The target is a response regulatory domain-containing protein from Pseudomonadota.

Target sequence: MVRNILLIDDSRTELLHMCKFLWRSGYRVRTAQNADEAMQELGKLLPDLILMDVVMPGTNGFSLTRNLARHPQYGKVPVFICSSKNLESDRAWGLRQGALDYFTKPVDTQLLLARIQSLA

Starting minibinder: SEEEAQEAMFAMILVFFRITEGVSERRKERLADALIRLYENGEIFELVELTERQFYERLNRYLRENDEEDGGYDEEEDEEDDRRFYRRYRNQ

The predicted pose of the binder on its target:
Amino acid sequence: MVRNILLIDDSRTELLHMCKFLWRSGYRVRTAQNADEAMQELGKLLPDLILMDVVMPGTNGFSLTRNLARHPQYGKVPVFICSSKNLESDRAWGLRQGALDYFTKPVDTQLLLARIQSLA
Amino acid sequence: SEEEAQEAMFAMILVFFRITEGVSERRKERLADALIRLYENGEIFELVELTERQFYERLNRYLRENDEEDGGYDEEEDEEDDRRFYRRYRNQ
């Protein structure tokens, strides 16, 4: 059952929107604005789910997804990509990097919630 | 408790989007960062006691004191944002 979510996104306003939604839905949420912060948070407490934005200045979120998927400890954590990149090739590439699902922005929050609940 | 802090932050996020309606996207990102930092620093309960005008002023004070000078980016846009805000909240 998902209880703790790590949300990775460089946009502070997107973090607030998603935190509001996820907290209202009963999840504990931690945030990271880049790869370094994400790795620090992963080292503190392993989340049950990572929500990953791949469009971040200075951070290639597809590469981060691949690196997490290959990590001996963090690779067990499911990753959902949430991205403004909306081409079928973007989706295919994200899933190939190890993401379990791909949501285009603006995220349909009911579909996202249903998908999160399906993991438990 | 963490639950009380999370609940307070939820309320302040709702207020945040209300008071920043019409604020430039660049300024809104800076103000959102201030809110996140204040929450991380344990100051969220002090924020819930503020009026909406006081909240806007507190976020801007954080920015002046911690990361950014007032003239860091577009001063004319920031002044326009302030004029719109205070016109909307002059009776608060």

All structures and binding effects here are computed predictions, not experimental measurements.

Trial 1 makes the substitution I13E in the starting binder, our first template, and is predicted to reduce affinity. On helix 1, I13 lies against target L16, K20 and W23. With glutamate, no reliable pose emerges, plausibly because a charge is costly to bury among these side chains.

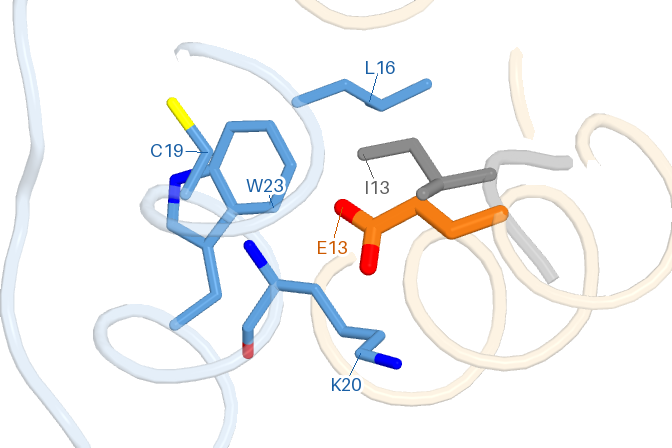
I13E, with the old side chain gray, the new one orange, and target L16, C19, K20 and W23 blue. Here and below, any dashes link polar atoms that lie close in one sampled model; the description keeps to bonds found in a majority of the models.

In trial 2, swapping in A32I is expected to leave a weaker binder. A32, on helix 2, nestles against target R12, T13 and L16. The variant cannot be placed with confidence, which suggests too little room for a branched side chain.

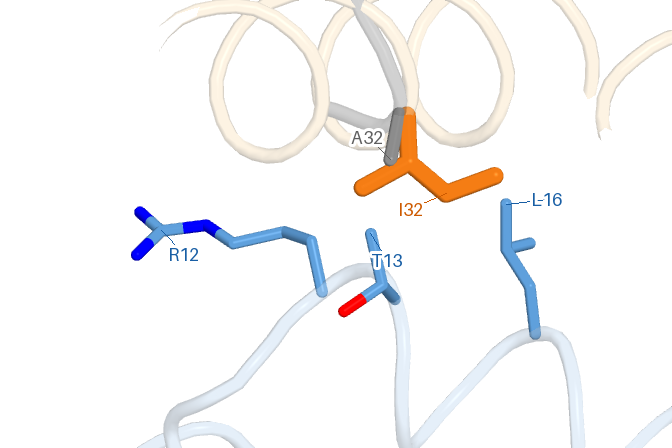
A32I overlaid on the template's pose, by target R12, T13 and L16.

In trial 3, the predicted affinity of F17S+E29M sinks below the template's. Binder F17 touches target L16 and H17, while E29 hydrogen-bonds to target S11 and T13 and the backbone of R12 and T13. The variant has no dependable pose. Losing either the ring or the hydrogen-bonding group could be responsible.

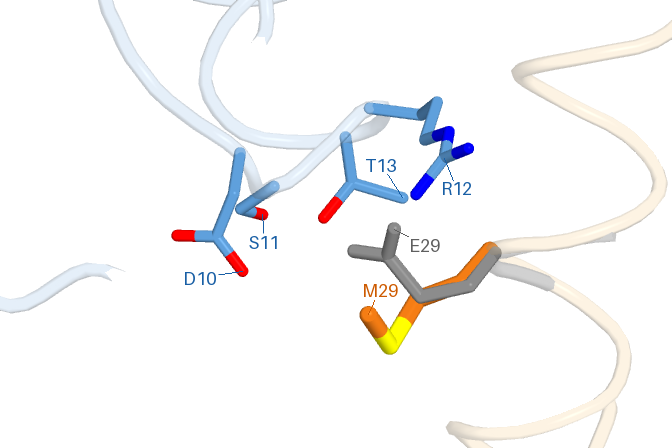
E29M overlaid on the template's pose, by target D10, S11, R12 and T13.

Trial 4, F10W, gives a predicted affinity loss. F10, on helix 1, rests on target K20 and R24, whose long side chains offer nonpolar surface. The larger indole may not fit there, although the new pose is too uncertain to show this.

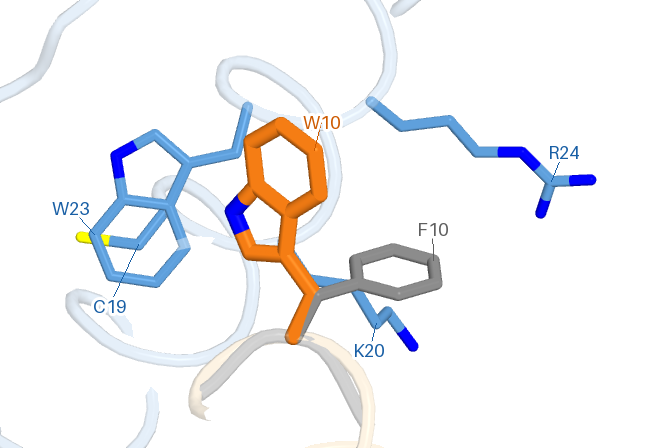
F10W overlaid on the template's pose, by target C19, K20, W23 and R24.

Trial 5, I36N, is modelled as affinity-reducing. I36, on helix 2, contacts target R12 and L16. Asparagine yields no convincing pose, and its polar amide is presumably a poor partner for the target's leucine.

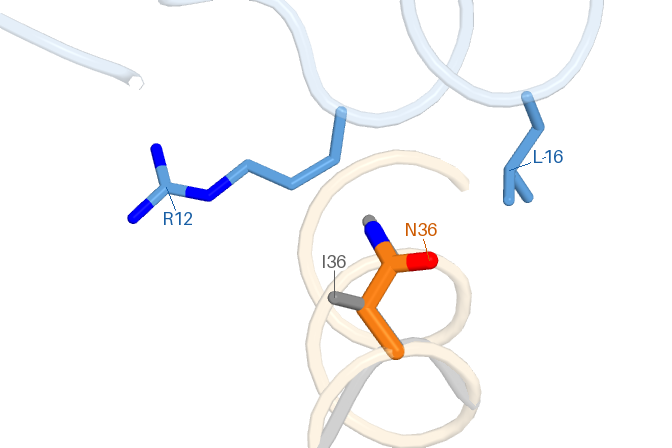
I36N overlaid on the template's pose, by target R12 and L16.

In trial 6, introducing F16M+F17S is predicted to weaken binding. Both helix 1 rings lean on target L16, and F17 also reaches target H17. The variant's placement is unresolved. Both failed pairs share F17S, which casts suspicion on serine without isolating its effect.

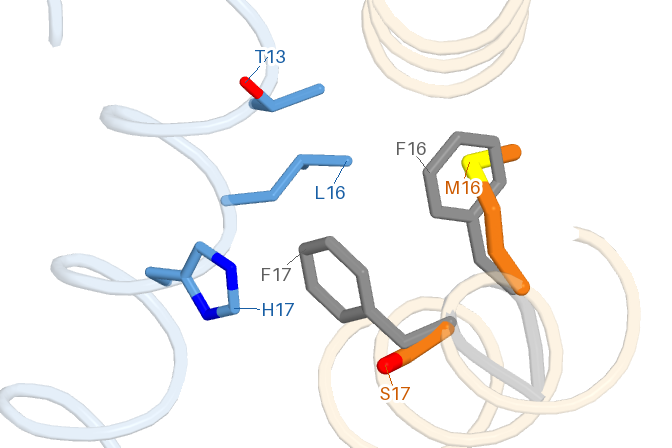
F16M+F17S overlaid on the template's pose, by target T13, L16 and H17.

In trial 7, the computed affinity of L14D rises far above the template's. On helix 1, leucine simply lies against target K20, whereas aspartate keeps that contact and adds a salt bridge. The charge pairing apparently outweighs two losses: binder E2's salt bridge to target R28 and binder A32's contact with target L16. This variant becomes the template.

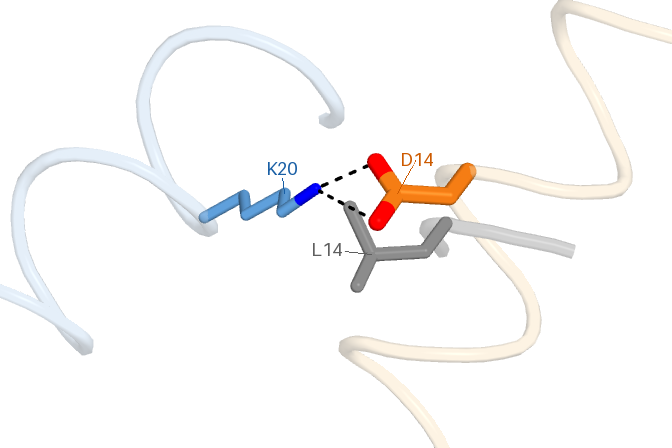
L14D beside target K20.

Trial 8, V23L, leaves predicted affinity about level. Neither side chain at this loop position holds a steady contact with the target. Elsewhere, binder A32 regains target L16 and binder R37 pairs with target E37, while binder K28 leaves target T13. The substitution is not kept.

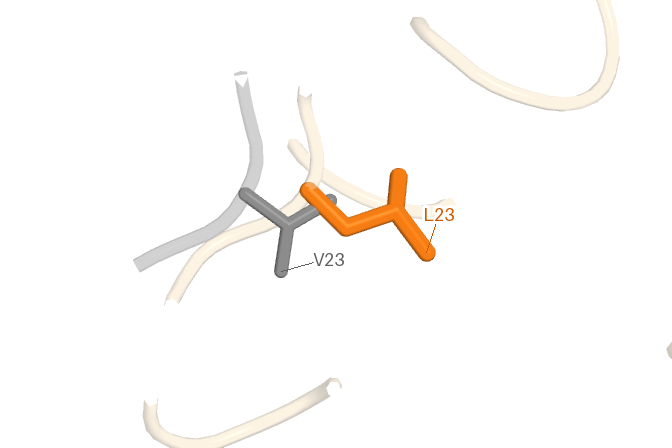
V23L, with no target residue near enough to draw.

Trial 9, I36L+E49G, is predicted to enhance affinity. L36 retains target R12 and L16 and also reaches L15. Nearby, binder D33 and R37 gain hydrogen bonds to target Q33, and R37 forms a salt bridge with target E37. Loop position 49 has no lasting target contact before or after, so leucine is the likelier cause, though it is not tested alone. Both substitutions enter the template.

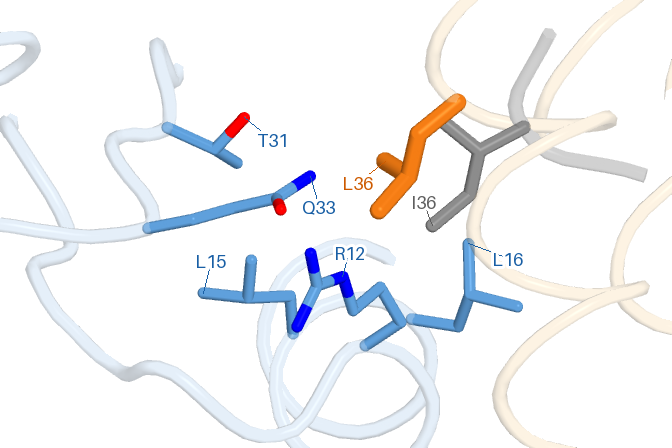
I36L among target R12, L15, L16, T31 and Q33.

In trial 10, swapping in E29Y is expected to leave a far weaker binder. From helix 2, glutamate hydrogen-bonds to target S11 through T13, where a loop runs into a helix. Tyrosine gives no trustworthy pose, and its bulky ring probably cannot reproduce that compact arrangement.

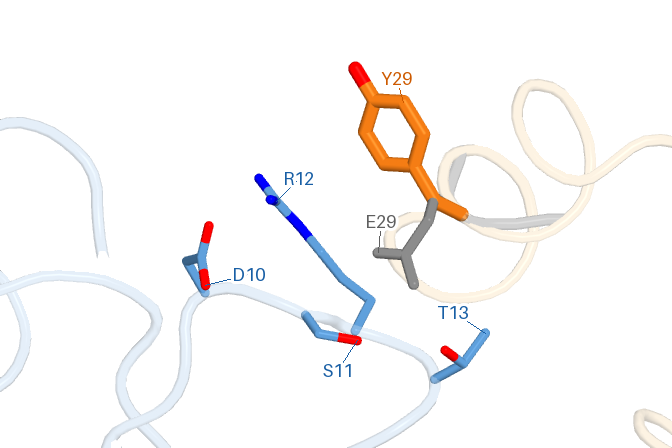
E29Y overlaid on the template's pose, by target D10, S11, R12 and T13.

In trial 11, the L36E variant's modelled affinity falls far below the template's. Glutamate still touches target R12 but loses L15 and L16. Among other shifts, binder L35 leaves target L16, and binder D33 loses its hydrogen bond to target Q33. Even beside an arginine, this position seems to need a hydrophobic side chain.

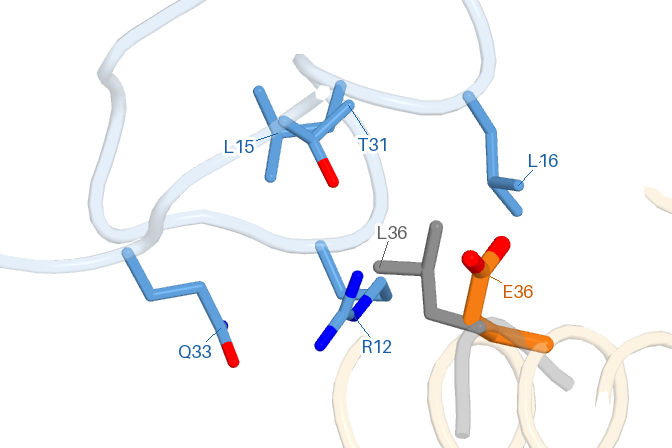
L36E with target R12, L15, L16, T31 and Q33.

Trial 12, F17I, brings a large predicted affinity loss. Isoleucine keeps target H17 but no longer reaches L16, and binder R37's hydrogen bond to target Q33 disappears. Hydrophobicity alone appears insufficient: the ring's reach probably lets it span both L16 and H17.

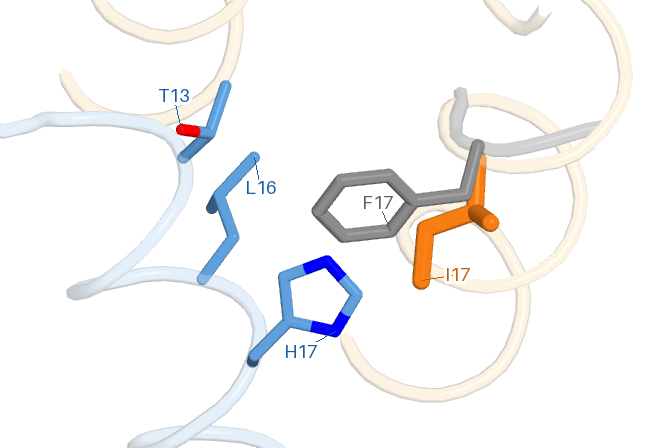
F17I with target T13, L16 and H17.

Trial 13, A32L+R37A, is computed to reduce affinity sharply. Leucine adds bulk where alanine meets target R12, T13 and L16, while R37A removes the group that bonds to target Q33 and E37. No reliable pose results, and the two effects cannot be separated.

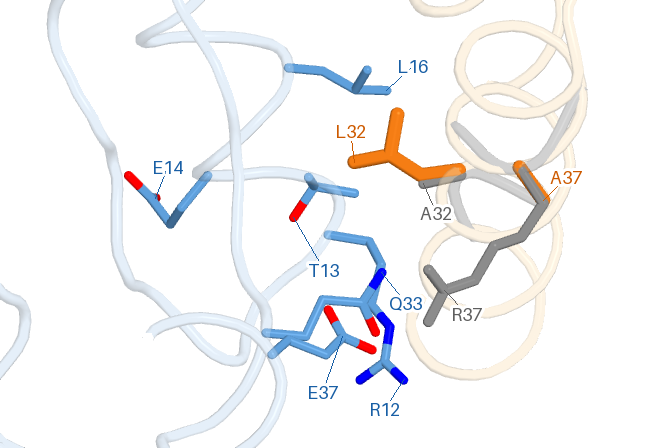
A32L+R37A overlaid on the template's pose, by target R12, T13, L16, Q33 and E37.

In trial 14, swapping in E29Q is predicted to leave a roughly equal binder. Glutamine preserves the hydrogen bonds to target S11, T13 and the backbone of R12 and T13, although its packing narrows to T13. This suggests that hydrogen bonding matters more here than negative charge. The template keeps E29.

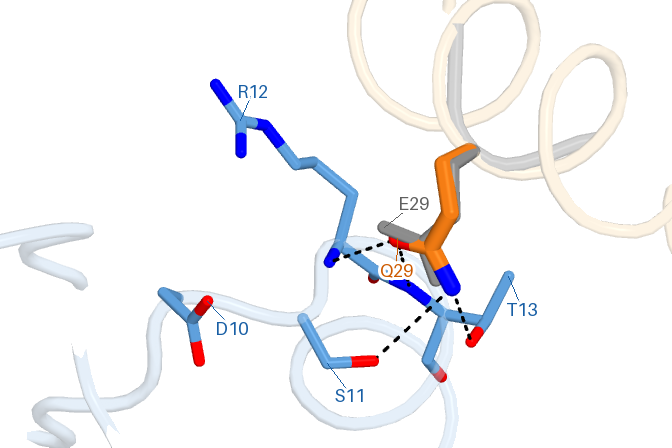
E29Q with target D10, S11, R12 and T13.

In trial 15, the predicted affinity of A32K drops below the template's. The binder adopts a different pose, in which position 32 abandons target R12, T13 and L16, touches target W23 and R24, and hydrogen-bonds to the W23 backbone. These new contacts likely reflect lysine's poor fit at the original site.

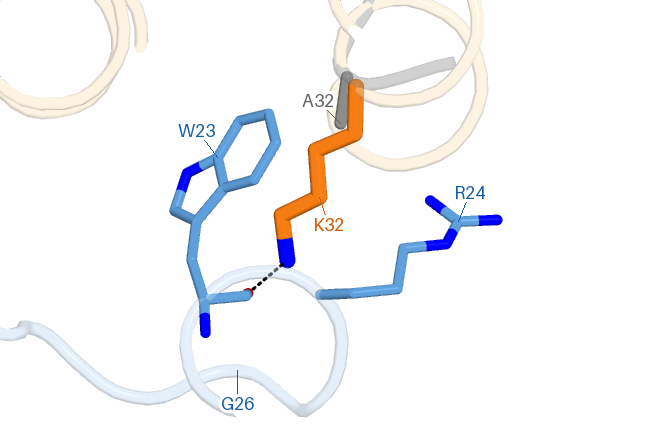
A32K by target W23, R24 and G26, with the old binder overlaid on the new pose.

Trial 16, R37F, gives a computed loss of affinity. On helix 2, arginine hydrogen-bonds to target Q33 and pairs with target E37, whereas phenylalanine finds no steady partner. Those polar bonds seem worth the cost of placing a positive charge near target R12.

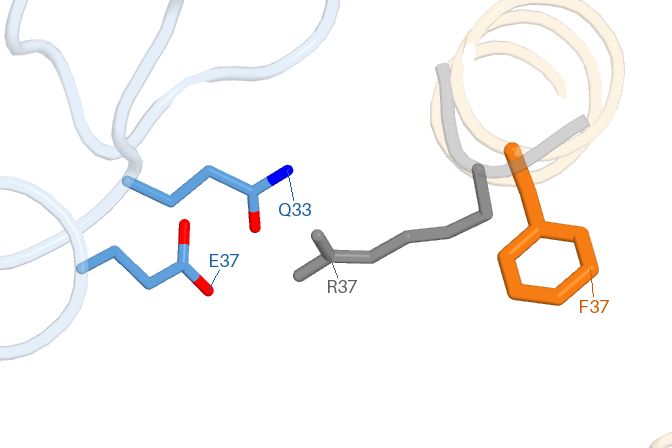
R37F with target Q33 and E37.

Trial 17, M9Y, is predicted to lower affinity. This helix 1 position trades target W23 for L16. Binder I13 and Y39 also lose W23, and binder F10 exchanges target R24 for C19. The new contacts apparently fail to make up for the lost packing around the tryptophan.

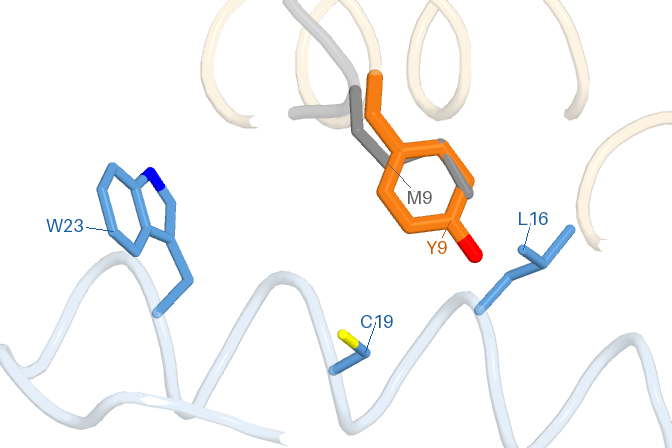
M9Y with target L16, C19 and W23.

In trial 18, introducing F10M is expected to make a stronger binder. Methionine keeps target K20 and R24 and adds W23, although binder I13 loses its own W23 contact. A slender, flexible chain may follow this surface better than the rings of phenylalanine or tryptophan. F10M joins the template.

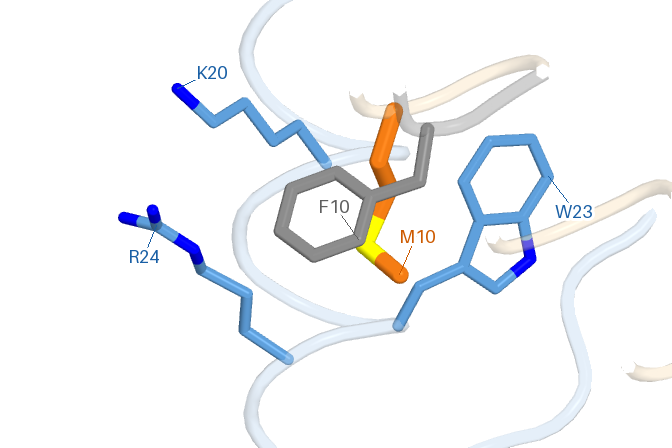
F10M with target K20, W23 and R24.

In trial 19, the A32Y variant's computed affinity sinks far below the template's. Alanine's close fit against target R12, T13 and L16 gives way to an unresolved pose. As with isoleucine and lysine, crowding is the likely reason.

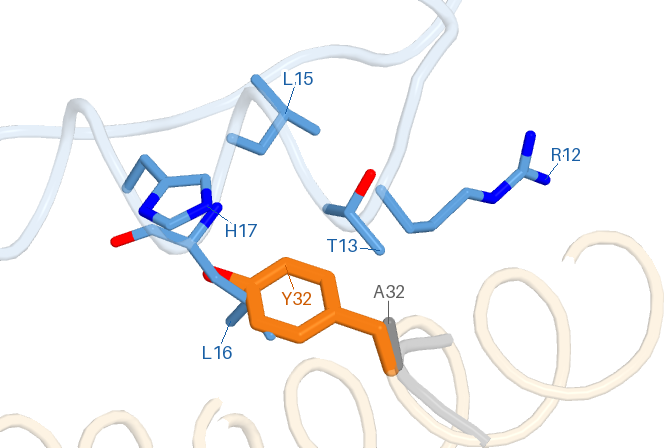
A32Y overlaid on the template's pose, by target R12, T13, L15, L16 and H17.

The best design overall carries F10M+L14D+I36L+E49G. Its interface is modelled with confidence, and it is predicted to bind far better than the start.

Final sequence: SEEEAQEAMMAMIDVFFRITEGVSERRKERLADALLRLYENGEIFELVGLTERQFYERLNRYLRENDEEDGGYDEEEDEEDDRRFYRRYRNQ

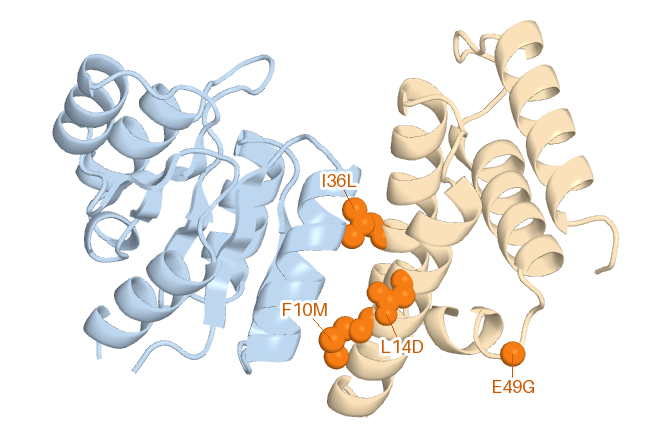
The final complex, with the target pale blue, the binder pale orange and the side chains that differ from the start as orange spheres.

The predictions favor a binder whose two contacting helices cover target L16 and W23 with well-fitted hydrophobic side chains. On helix 1, this means methionine at 9 and 10 against W23, isoleucine at 13, and phenylalanine at 17 spanning target L16 and H17. On helix 2, it means a small alanine at 32 and an aliphatic residue at 36, where leucine also reaches target L15.

Around this core, they favor matched polar partners: aspartate at binder position 14 for target K20, glutamate or glutamine at 29 for target S11 through T13, and arginine at 37 for target Q33 and E37. They argue against enlarging position 32, putting acidic residues at 13 or 36 or an amide at 36, removing the ring at 17, and placing aromatic rings at 9, 10, 29 or 37.